# Nanobody variants against kinase-associated protein B

The target is kinase-associated protein B from Bacillales.

Target sequence: MKKVQAPYKSGIYIGEPMEEKGDKTLIKVLAVSKHPNQGDLHHPKSTDVPLFHERKALAENEKVWVPTALAQEYEGEVPDYKASLREALDRLEEKLKNEQNEYGEKALKNIETLKQDYHL

Starting nanobody, numbered sequentially along its chain: DVQLVESGGGLVQPGGSLRLSCAASGFTSSINGESWFRQAPGKEREFIGAIIVEDGQTYYADSEKGRFTISRDNSKNTLYLQMNSLRPEDTAVYYCAANPPDGGFFEEELDYWGQGTLVTVSS

Folding the sequences together gives this model.
Amino acid sequence: MKKVQAPYKSGIYIGEPMEEKGDKTLIKVLAVSKHPNQGDLHHPKSTDVPLFHERKALAENEKVWVPTALAQEYEGEVPDYKASLREALDRLEEKLKNEQNEYGEKALKNIETLKQDYHL
Amino acid sequence: DVQLVESGGGLVQPGGSLRLSCAASGFTSSINGESWFRQAPGKEREFIGAIIVEDGQTYYADSEKGRFTISRDNSKNTLYLQMNSLRPEDTAVYYCAANPPDGGFFEEELDYWGQGTLVTVSS
């Protein structure tokens, strides 16, 4: 069964291609390679920014369209979804701990909430 | 104001090489990804490749395998396209584009575009 790795917004996922239409490929999410970034950096100047969003990874088996050119063949073993999610979130958390700024602090609070939401 | 400015285009002989740059300015937040496109006269705009800014992962259109390399200098907020073994068919206006952190990668979802730089491959 062919697998692909593709970006979707700020996350990267391993998925199964389900359908191609024009220059788009519909993928079904099997694993998380990179967890989405947190917050909305379009409006950094807002006080009490209501746009510092919690951003969840795509769910297992969720289907999304990606540009076909960005759906690159993935030849490795596909990890367990929950294990991949934990690992991706751990990598993001480690990166954020090294930020040592206001953004990092806000994003780390999101990580705490995400761990609960994902039941990790 | 967010701006993307391409540079490095010009006239080059077949078989030659050229390095395009795309300098980003005016961003107060991070860019999620950046892409190169080109448009030859009378043709639709064509995707060349993209890079995910944070981790440096690159993606290329199948048609560009082996000749073009995308890289980025994050300290300078500058995207590069190294083009080798150029052919007359590579004559086009080359554009860089970027998406915000919550933006997608489809051409119509790229919010920021440069003005383009002309590359002419001719004897």

All structures and binding effects here are computed predictions, and none is a laboratory measurement.

## The CDR2 and CDR3 loops

Which way does affinity move with the nanobody mutations F105Q and F106M?

Sharply downward, the prediction says. Binder F105 rests on target P7, P67 and L70, and F106 lies against target K24, W65, V66 and P67. The variant cannot be placed reliably. This largely nonpolar surface probably suits the rings, though the step cannot divide the blame. The starting design remains the current lead.

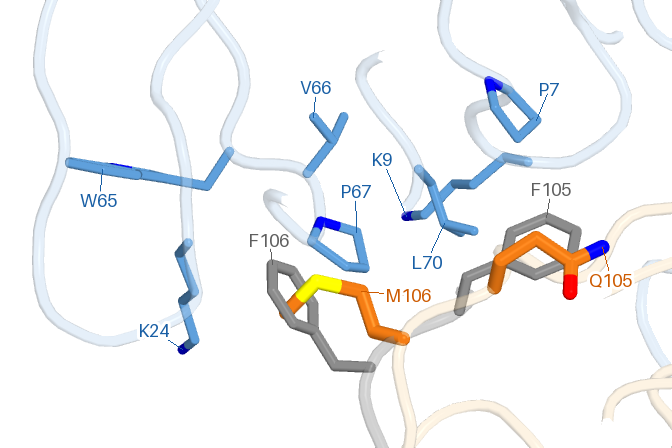
F105Q and F106M, with old side chains gray, new ones orange, and target residues including P7, W65, P67 and L70 blue. Throughout, dashed lines are the polar contacts of just the one model drawn; the discussion ignores those that don't recur across predictions.

Up, down or flat: how do E54D and D102E affect binding?

Flat, as modelled, so neither is kept. The shorter D54 retains salt bridges to target K34 and K95 and a hydrogen bond to target N37. The longer E102 still pairs with target R55. Charge may matter more than reach here.

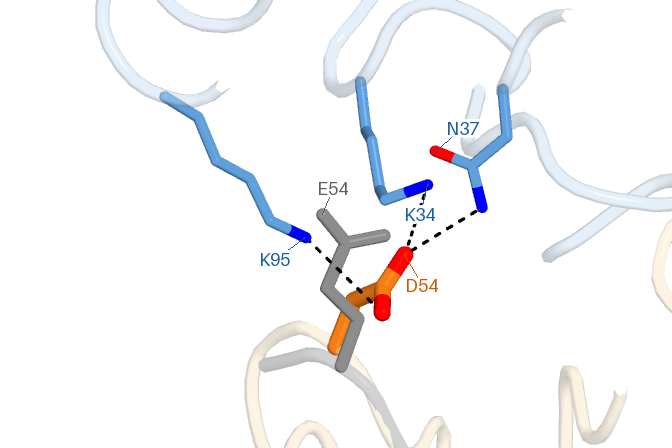
E54D beside target K34, N37 and K95.

In short, what is the expected effect of F106Y?

It is expected to diminish binding greatly. The fit against target K24, W65, V66 and P67 gives way to an uncertain pose. Tyrosine adds only a hydroxyl, which suggests the site lacks either room or a partner for it.

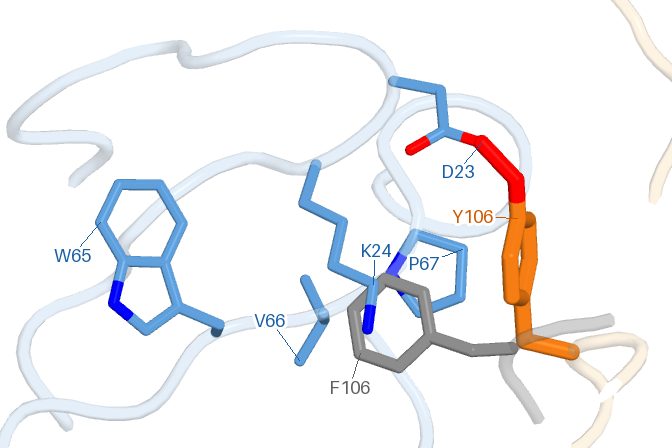
F106Y beside target K24, W65, V66 and P67.

Where does Y59S take the affinity?

Far downward in the prediction. Binder Y59 spans target P7, L70 and Q72, and with serine no dependable complex emerges. Serine keeps a hydroxyl, so the loss probably lies in the ring's bulk and reach.

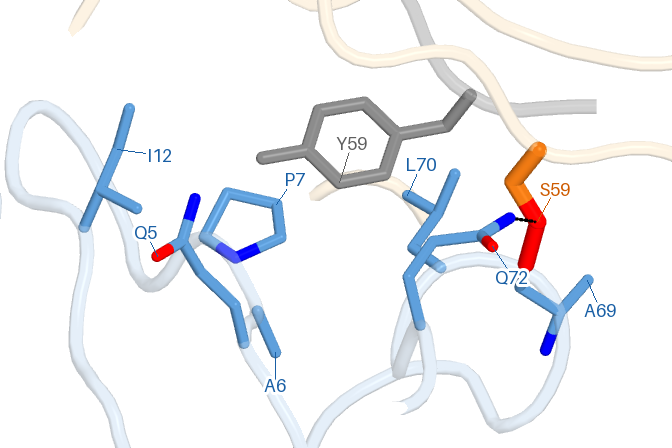
Y59S near target P7, L70 and Q72.

Is binding up, down or flat with F106K?

Predicted binding is steeply down, and the pose is unsettled. Lysine replaces the flat ring against target W65, V66 and P67 with a flexible chain, and its charge may also repel target K24.

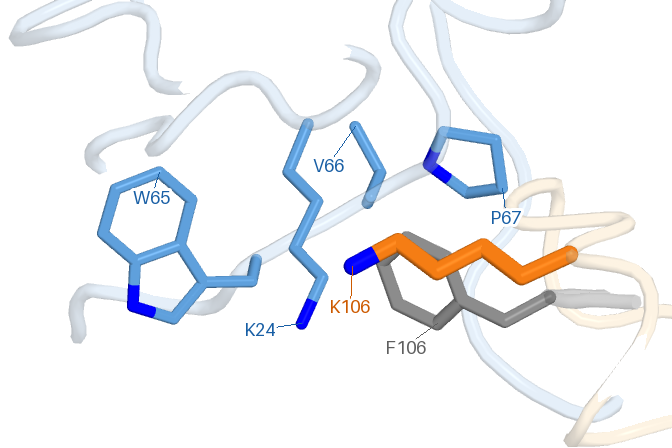
F106K laid onto the earlier design's pose, with target K24, W65, V66 and P67.

What should we expect from Y59T with D102E?

Much weaker predicted binding. Neither Y59's packing against target P7, L70 and Q72 nor D102's bridge to target R55 has a trustworthy counterpart in the variant. D102E is tolerated in the earlier pair, so suspicion falls on the missing ring, though this step does not isolate it.

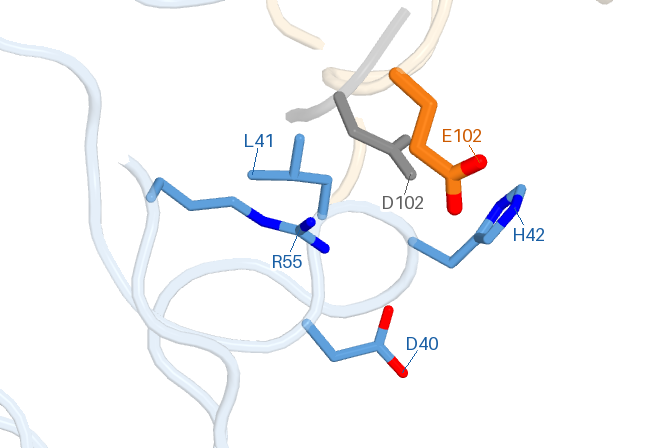
D102E near target D40, L41, H42 and R55.

## CDR1 and CDR3

Which direction does affinity move with S29I?

By prediction, it stays about put. Binder S29 grazes target L41 and H42, and isoleucine only brushes H42, apparently burying little of its added surface. Binder S30 gains packing with target P44, while E54 loses its packing with target K95. The mutation is not kept.

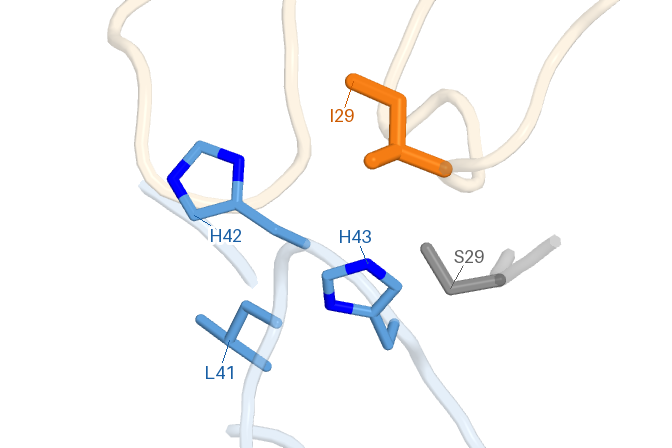
S29I near target L41, H42 and H43.

Up, down or flat for F105M?

Down, as computed, with no well-defined pose. Methionine is hydrophobic, but its flexible chain probably covers target P7, P67 and L70 less well than a rigid ring.

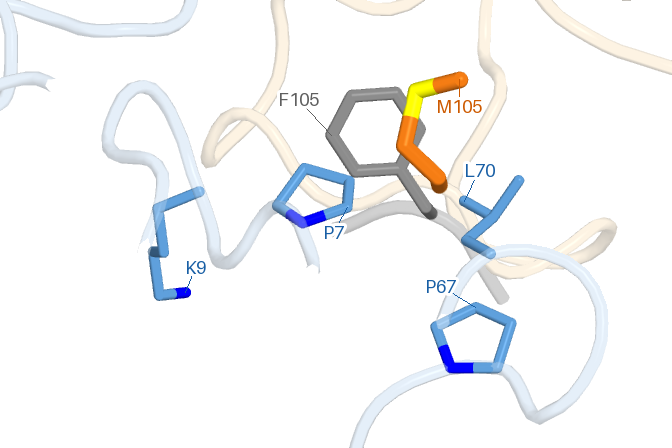
F105M beside target P7, K9, P67 and L70.

What effect is expected from S29W and S30D?

Essentially none on predicted binding. Both serines only skim target L41. The tryptophan finds no lasting partner, the aspartate sits near the like charge of target E99, and binder E54 gains packing with target K34. These positions seem peripheral, and the current lead stands.

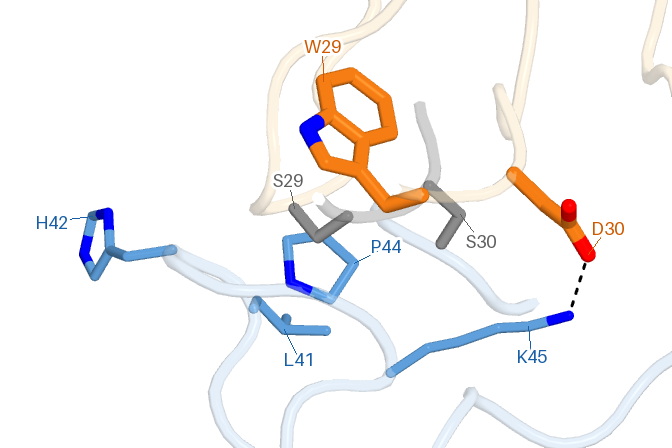
S29W and S30D near target L41, H42, P44 and K45.

Which way does T28P shift affinity?

Hardly anywhere, in the model. Proline settles against target H42, where threonine has no stable contact, but an added contact need not bring a gain. The starting design is still the current lead.

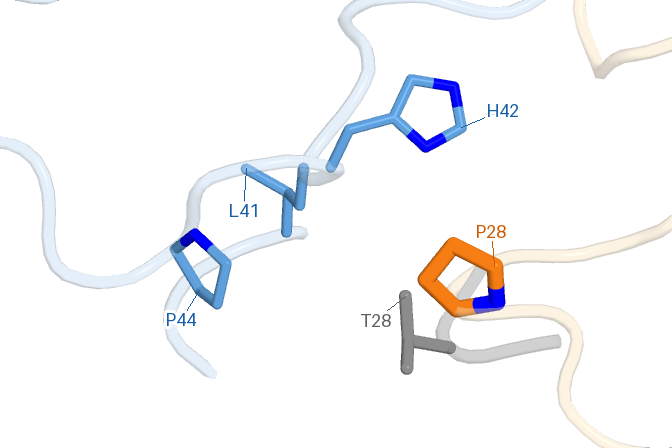
T28P near target L41, H42 and P44.

Does P100N leave binding up, down or flat?

Up, by prediction, and this variant becomes the current lead. Binder P100 makes no persistent contact, and asparagine only grazes target H42. Next door, however, binder P101 gains a backbone-to-backbone hydrogen bond with target S10. Removing proline's constraint may let the loop settle into that bond.

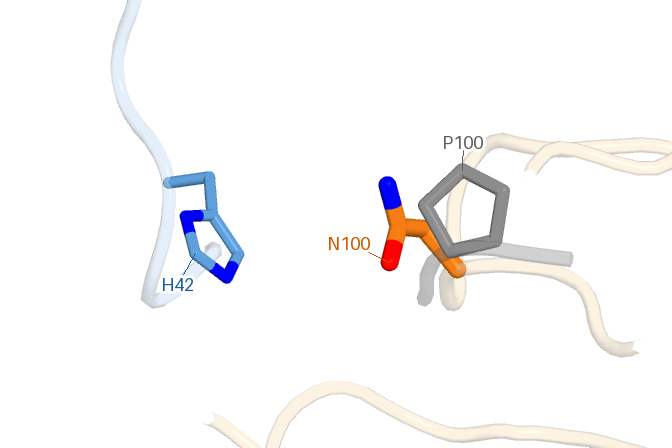
P100N beside target H42.

## Charged and nonpolar contacts across the loops

What is the expected effect of E54D with F105L?

A large drop in predicted binding. In the current lead, E54 bridges to target K34 and K95, and F105 covers target P7, P67 and L70. The variant has no reliable placement. The earlier E54D pair and F105M point toward the lost ring as the cause, but leucine is not tested alone.

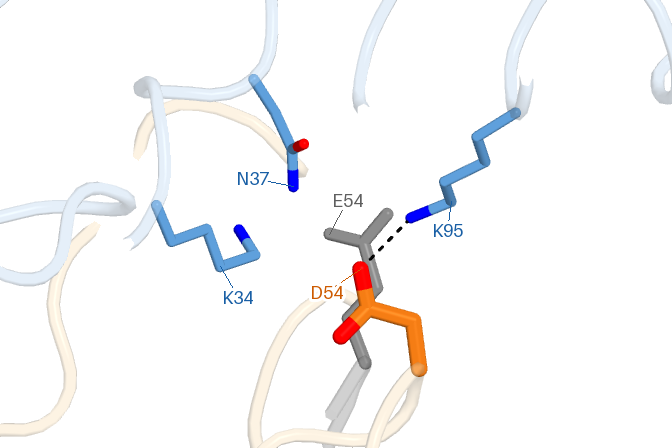
E54D with target K34, N37 and K95.

Where does affinity go with D102H?

Downward, as modelled. In the current lead, D102 only brushes target K9. Histidine leans on target H42 and hydrogen-bonds to target R55, but the backbone bond between binder P101 and target S10 disappears. That bond may be worth more than the new contacts.

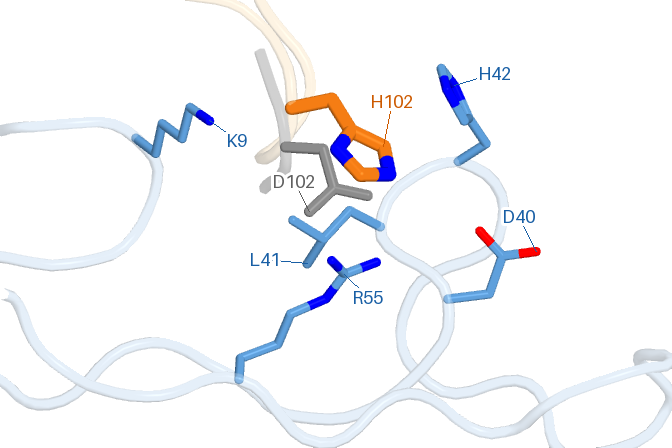
D102H near target K9, L41, H42 and R55.

Up, down or flat: what does Y59V do to binding?

Far down in the prediction, leaving the pose in doubt. Valine is nonpolar but, like serine and threonine, probably too short to stretch across target P7, L70 and Q72 as tyrosine does.

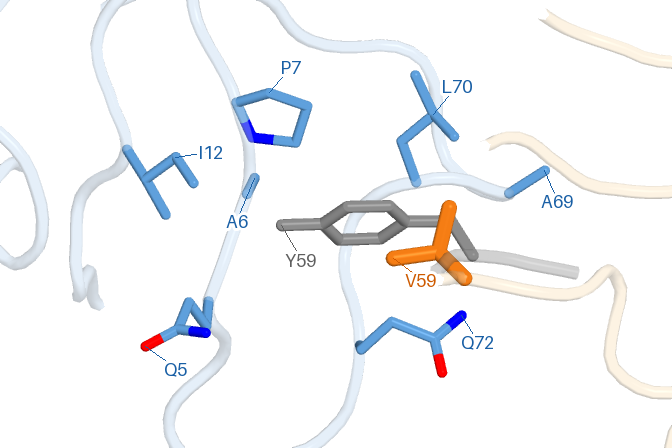
Y59V near target P7, L70 and Q72.

Briefly, what is expected of Q57I?

It is expected to enhance binding, and it joins P100N in the current lead. Glutamine lightly touches target Q5, while isoleucine also skims target I12 and Q72. Binder D55 gains a salt bridge to target K34. A branched, nonpolar side chain may help seat the loop, since its own contacts seem too slight to explain the gain.

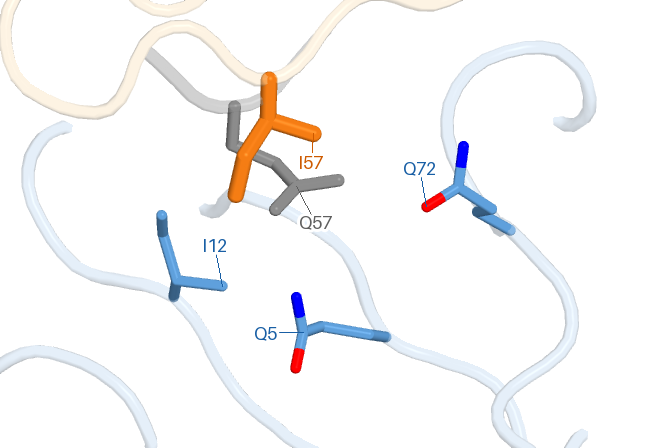
Q57I beside target Q5, I12 and Q72.

Which direction does affinity take with F27G and F106Y?

Steeply downward, by computation. In the current lead, F27 rests on target P44 and F106 on the patch around target W65, while the variant finds no convincing arrangement. F106Y alone is already very costly in the starting design, so the effect of F27G is unknown.

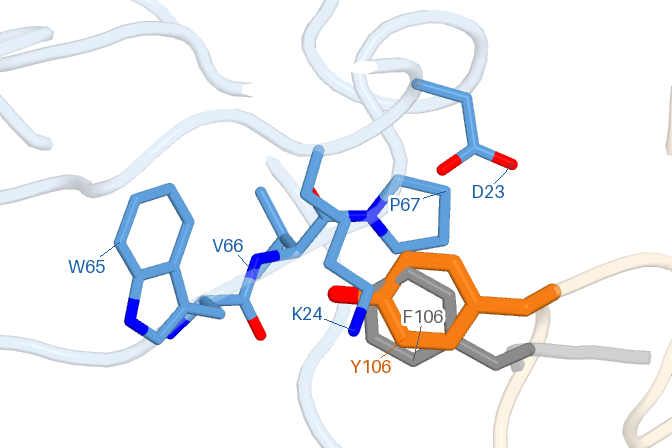
F106Y with target K24, W65, V66 and P67.

Is binding up, down or flat with I52L and D55E?

Up, the prediction says, and both enter the current lead. L52 keeps isoleucine's contact with target P7 and adds target I12. E55 keeps aspartate's packing and salt bridge with target K34 and also reaches I12. Covering this nonpolar side chain plausibly helps, though neither mutation can be credited alone.

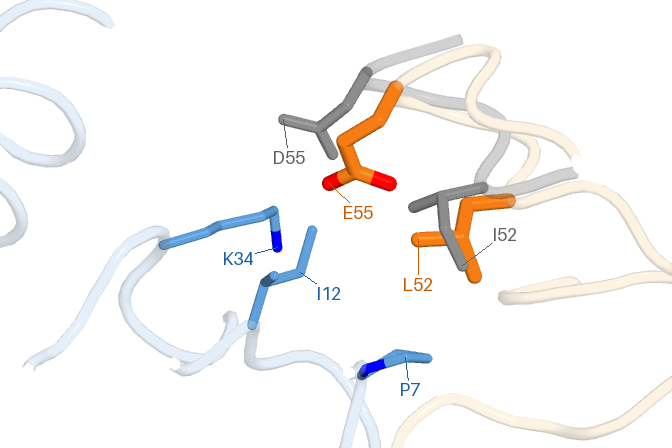
I52L and D55E beside target P7, I12 and K34.

## The whole interface

The best design in the series carries I52L, D55E, Q57I and P100N. It has a confidently modelled interface and is predicted to bind far better than the starting nanobody.

Its sequence: DVQLVESGGGLVQPGGSLRLSCAASGFTSSINGESWFRQAPGKEREFIGAILVEEGITYYADSEKGRFTISRDNSKNTLYLQMNSLRPEDTAVYYCAANNPDGGFFEEELDYWGQGTLVTVSS

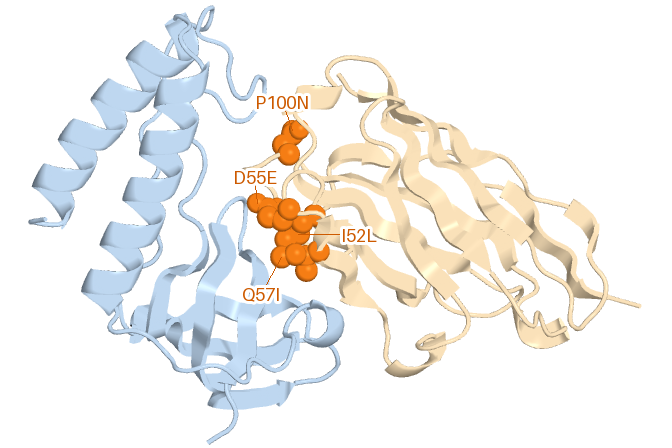
The final complex, with the target pale blue, the binder pale orange and side chains that differ from the start as orange spheres.

The predictions favor aromatic rings on the target surface formed by P7, W65, V66, P67 and L70: tyrosine at binder position 59 and phenylalanine at 105 and 106. Every variant that changes one of them fares worse, even with tyrosine at 106.

In CDR2, they favor acids at 54 and 55 facing the target's lysines, isoleucine at 57, and the L52 and E55 pair reaching target I12. In CDR3, they favor asparagine over proline at 100. In the best design, N100 hydrogen-bonds to target H42, and the backbone of binder P101 bonds to target S10.

The mutations tried at binder positions 28 to 30 make little predicted difference. What the predictions discourage is trading the rings for small, flexible or charged side chains, or adding contacts at position 102 at the expense of the neighboring backbone bond.